Q: The target is L-malyl-CoA/beta-methylmalyl-CoA lyase from unclassified Alphaproteobacteria: MSFFNVKQTKTRLNRSELAVPGSSPDFFEKAAKSNTDVIFLDLEDSVAPDDKEKARTNIIKALNEINFGNKVISVRINGLDTHYMYRDVVDILEQGGERLDLIMIPKVGTDKDVYAVDMLVTQIEDKIKKKKK
The starting binder is a nanobody: QVQLQESGGGLVQAGGSLRLSCAASGSTPTPDFMDWDRQAPGKQRELVATINTKGQSLYADSVKGRFTISRDNAKNTVYLQMNSLKPEDTAVYYCNAWTKDSNGKITEYWGQGTQVTVSS

A: None of these binders has been made or assayed, so every structure and outcome is a prediction.

Q: Numbering each chain sequentially, what does the binder substitution Asn52Tyr do in CDR2?

A: It is predicted to be severely damaging. Asn52 hydrogen-bonds to the target's Asp26 and rests against its Phe27, whereas the tyrosine variant cannot be placed on the target with confidence. A large ring probably cannot reproduce the short amide's hydrogen bond in the same space. The starting design remains the template, the best design so far, on which the next variant is built.

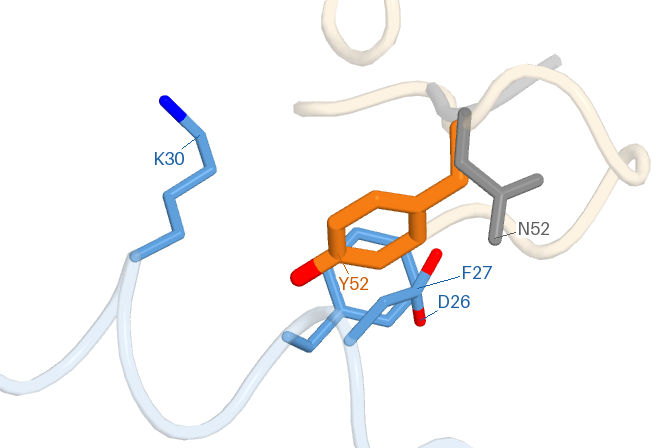
Asn52Tyr is laid onto the starting design's pose, with the old side chain in gray, the new one in orange, and target residues Asp26, Phe27 and Lys30 in blue. Dashes in these pictures mark polar contacts in a single prediction; a bond that most other predictions lack is treated as absent in the text.

Q: What about Leu58Arg, also in CDR2?

A: This variant is far less likely to bind, by the model. Leu58 lies against a hydrophobic patch formed by the target's Val20, Pro21 and Phe27, and with arginine no reliable binding arrangement emerges. The likely problem is the cost of burying a long, charged side chain among nonpolar groups. The template keeps leucine.

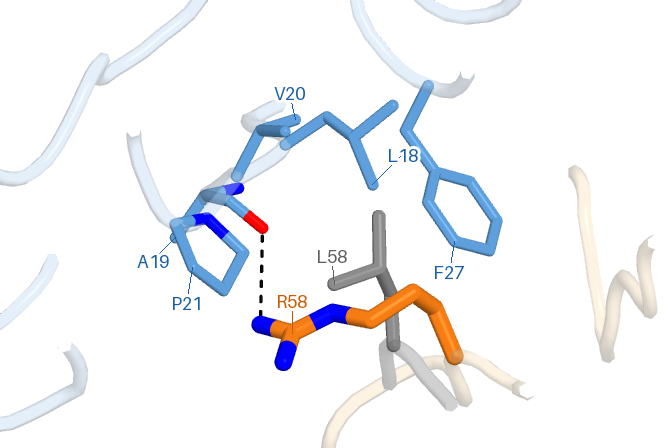
Leu58Arg is shown with target residues Leu18, Val20, Pro21 and Phe27.

Q: And Leu58Tyr?

A: Tyrosine is also predicted to diminish binding sharply, and it is dropped. The model again gives no trustworthy placement, so there are no new contacts to compare with leucine's. Since tyrosine is uncharged, the result suggests that the patch also resists extra bulk or a polar tip.

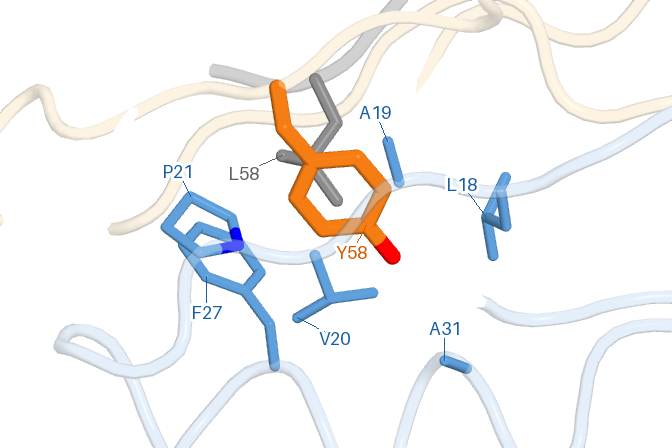
Leu58Tyr appears beside target residues Leu18, Val20, Pro21, Phe27 and Ala31.

Q: How does Phe33Leu fare in CDR1?

A: It is predicted to be advantageous. Phe33 contacts the target's Asp26, Phe27 and Lys30, while leucine keeps Phe27 and Lys30 and lets go of Asp26. Elsewhere, binder Leu47 gains contact with target Lys30, and binder Trp98 with target Glu29. Binder Leu58 loses target Pro21, and binder Ile106 loses target Lys33. The smaller hydrophobic side chain may let the surfaces settle into a better fit. Phe33Leu joins the template.

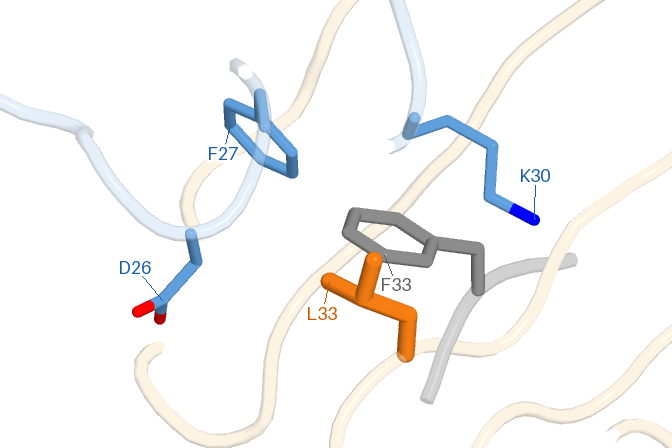
Phe33Leu is shown with target residues Asp26, Phe27 and Lys30.

Q: What happens with Leu58Ile on that template?

A: The substitution is predicted to boost binding. Leucine here touches the target's Leu18, Val20 and Phe27, and so does isoleucine. The differences lie nearby: the binder's framework residue Asp61 now meets target Glu17 and forms a backbone-to-backbone hydrogen bond with it, while binder Leu47 trades target Lys30 for Leu18. Isoleucine branches closer to the backbone and favors an extended chain, which may help this part of the binder sit against the target's strand. Leu58Ile is carried forward.

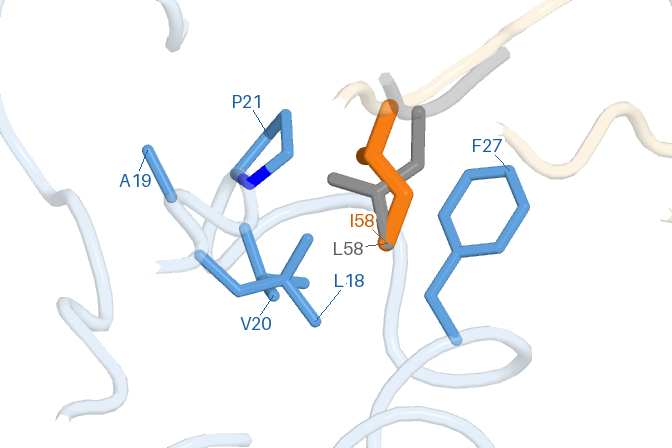
Leu58Ile is drawn among target residues Leu18, Val20, Pro21 and Phe27.

Q: What does Ile58Val do at the same position?

A: It is predicted to be tolerated, with no real gain or loss. Valine reaches the same target residues, Leu18, Val20 and Phe27. It is a carbon smaller but shares isoleucine's branching, which suggests that shape near the backbone matters more than that extra carbon. The template retains Ile58.

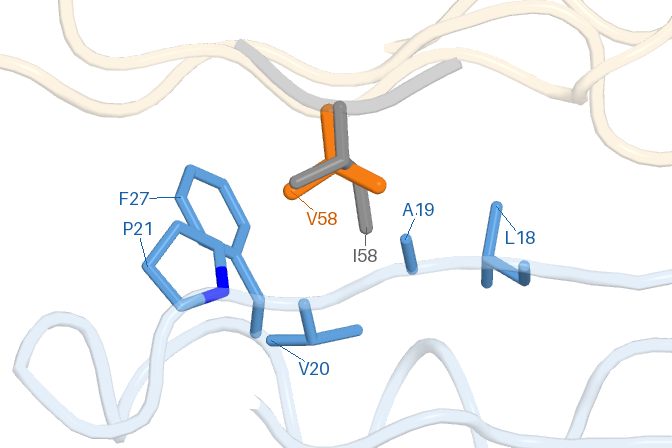
Ile58Val is shown with target residues Leu18, Val20, Pro21 and Phe27.

Q: In CDR3, what is the effect of Glu108Asp?

A: Predicted binding stays about the same. Glu108 forms a salt bridge with the target's Lys30 in this template, and the shorter aspartate makes no consistent contact with the target. That bridge therefore seems to contribute little overall. The substitution is not kept.

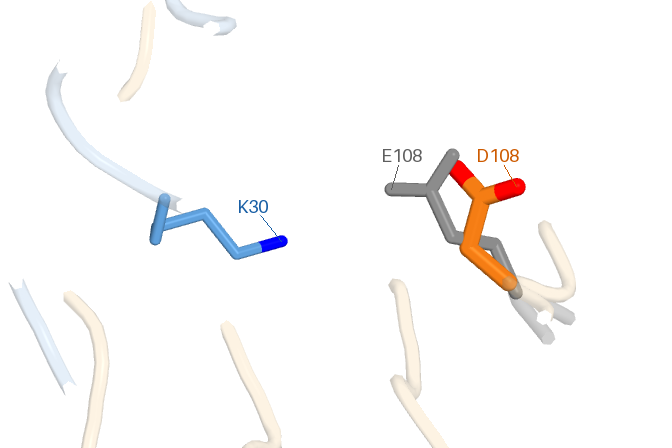
Glu108Asp is pictured with target residue Lys30.

Q: What about Asp35Thr in CDR1?

A: This variant is more likely to bind, by the model. Asp35 lies against the target's Lys30 and forms a salt bridge with it. Threonine only grazes that lysine, and binder Leu47 regains contact with it. A charged group gives up favorable contacts with water when it enters an interface, and the bridge may not repay that cost. Lysine also has a long hydrocarbon stem that can suit a leucine neighbor. Asp35Thr joins Phe33Leu/Leu58Ile in the template.

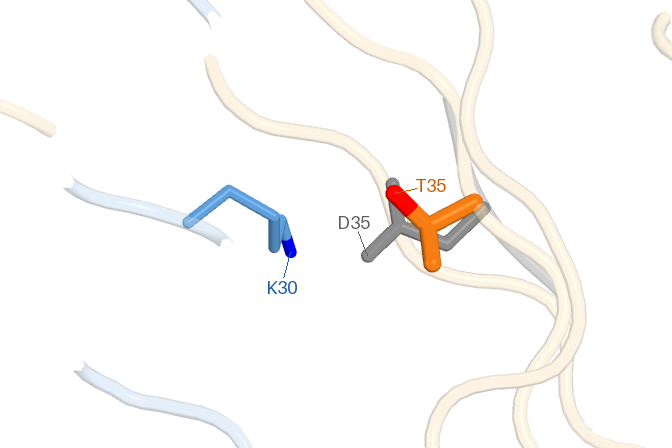
Asp35Thr is shown with target residue Lys30.

Q: How does Asn96Trp turn out in CDR3?

A: It is predicted to be highly damaging. Asn96 hydrogen-bonds to the target's Lys30, while tryptophan simply presses against it. A new hydrogen bond between binder Gln56 and target Ser24 does not make up the difference. The large ring plausibly crowds the lysine and deprives its charged tip of a polar partner. Asn96 stays.

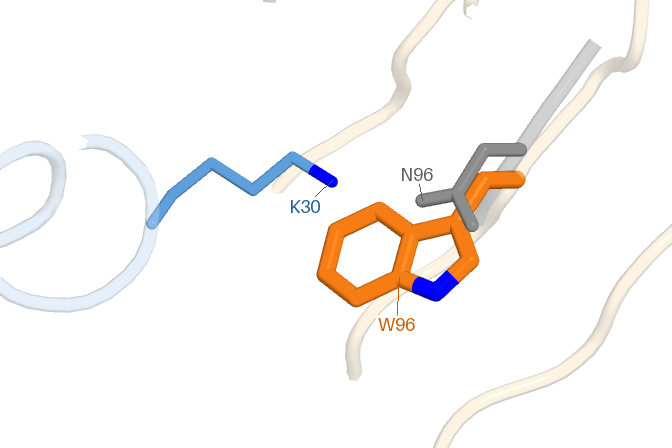
Asn96Trp appears beside target residue Lys30.

Q: What does Gln56Glu do in CDR2?

A: The model finds this variant about as likely to bind as the template. Glutamate preserves glutamine's contact with the target's Phe27 and adds a hydrogen bond to Ser24, in a target loop. That bond may be worth little because water can satisfy the same groups. The template keeps Gln56.

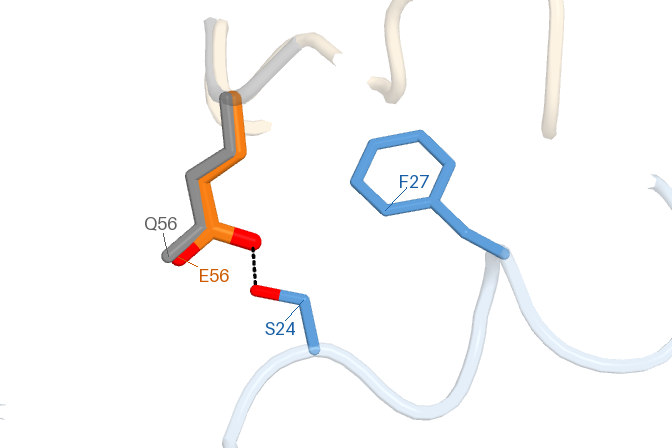
Gln56Glu is shown with target residues Ser24 and Phe27.

Q: And Tyr59Ile, further along CDR2?

A: It is predicted to be neutral. Tyr59 only brushes the target's Leu18 and Ala19, and isoleucine retains just a faint contact with Leu18. Neither side chain seems to bear much of the interface, and the template is unchanged.

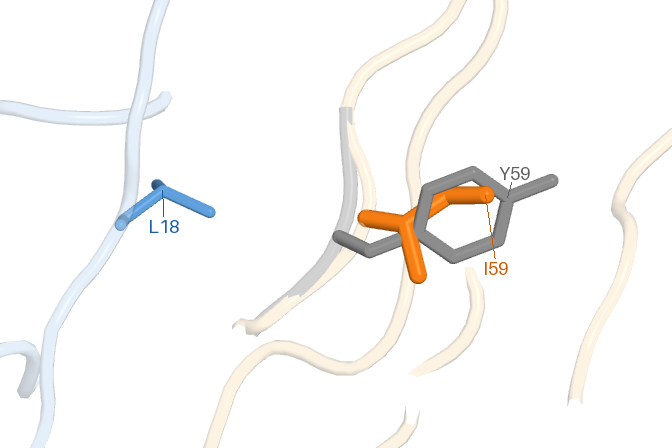
Tyr59Ile is drawn with target residue Leu18.

Q: How about Tyr59Leu?

A: Leucine is predicted to be tolerated too, without benefit. Tyrosine's light contact with target Ala19 disappears, leaving a glancing one with target Leu18. Aromatic and aliphatic side chains fare alike, as expected at the margin of an interface. Tyr59 remains.

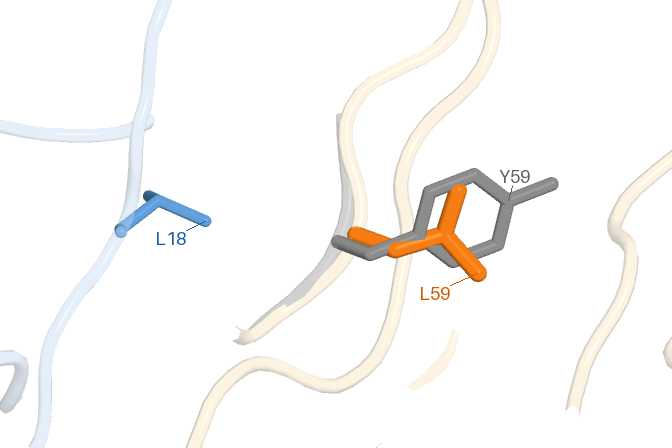
Tyr59Leu is shown with target residue Leu18.

Q: What happens with Ile58Leu, restoring the starting residue now that Thr35 is present?

A: The reversal is predicted to diminish binding. Both side chains meet the target's Leu18, Val20 and Phe27, so the contacts alone do not explain the loss. It does agree with the earlier variants, in which isoleucine beats leucine and valine matches isoleucine, supporting a preference for branching next to the backbone. Ile58 stays in the template.

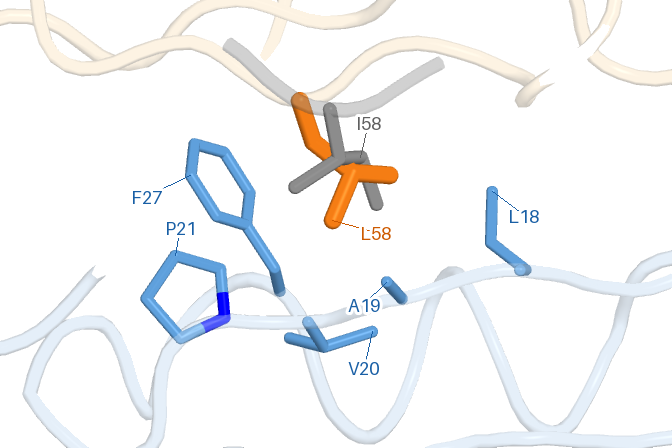
Ile58Leu appears among target residues Leu18, Val20, Pro21 and Phe27.

Q: What does Glu108Asp do on the current template?

A: Once again, predicted binding is essentially unchanged. Glu108 now only skims the target's Lys30, and aspartate has no lasting contact with the target, so there appears to be little to lose. Glu108 is retained.

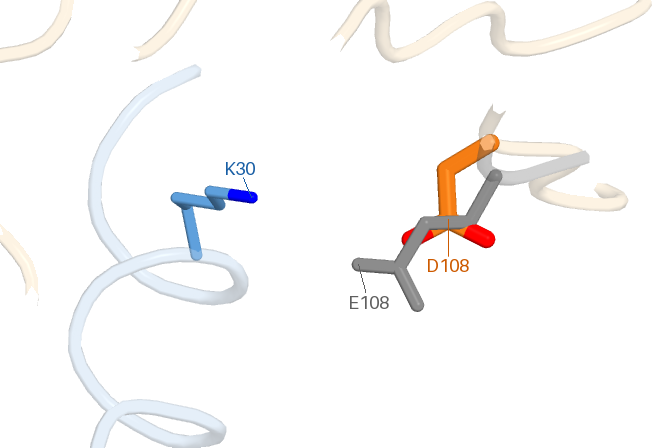
Glu108Asp is shown with target residue Lys30.

Q: What about Gln56Leu in CDR2?

A: It is predicted to be tolerated but brings no advantage, so it is not adopted. Leucine leans on the target's Phe27 just as glutamine does. Amide, acidic and nonpolar side chains all perform similarly here, suggesting that the contact depends on their shared hydrocarbon portion more than on their tips.

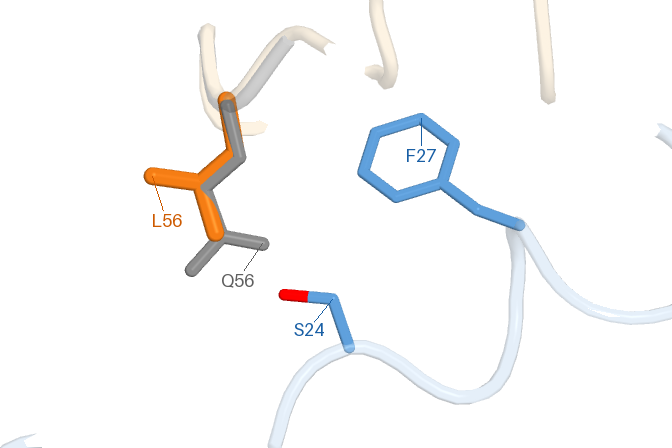
Gln56Leu is pictured with target residues Ser24 and Phe27.

Q: Which design comes out best overall?

A: The Phe33Leu/Asp35Thr/Leu58Ile variant, which has a confidently modelled interface and is predicted to be far more likely to bind than the starting nanobody.
Its sequence is: QVQLQESGGGLVQAGGSLRLSCAASGSTPTPDLMTWDRQAPGKQRELVATINTKGQSIYADSVKGRFTISRDNAKNTVYLQMNSLKPEDTAVYYCNAWTKDSNGKITEYWGQGTQVTVSS

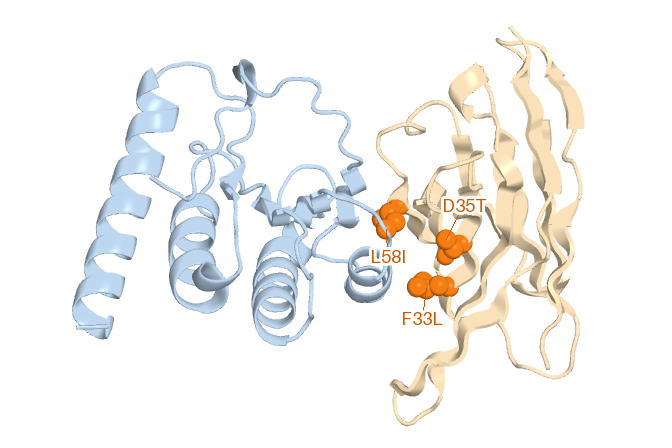
The whole final complex is shown with the target in pale blue, the binder in pale orange, and the side chains of Phe33Leu/Asp35Thr/Leu58Ile as orange spheres.

Q: What does this target want from a binder?

A: The predictions favor compact hydrophobic side chains over the target's helix residue Phe27 and strand residues Leu18 and Val20. Binder position 58 spans this patch and does best with isoleucine or valine. Position 33 does better with leucine than phenylalanine, lying against target Phe27 and Lys30.

They also favor small, neutral polar residues facing the helix's charges: binder Asn52 hydrogen-bonding to target Asp26, binder Asn96 to target Lys30, and threonine over aspartate at binder position 35. Salt bridges to Lys30 from position 35 or 108 appear dispensable. The binder's Arg45, Leu47, Thr50, Asp61 and Trp98 complete the modelled interface, though no variant tests them, while positions 56, 59 and 108 accept the substitutions tried without gain.

The changes to avoid, by the model, are arginine or tyrosine at position 58 and large aromatic rings in place of Asn52 or Asn96.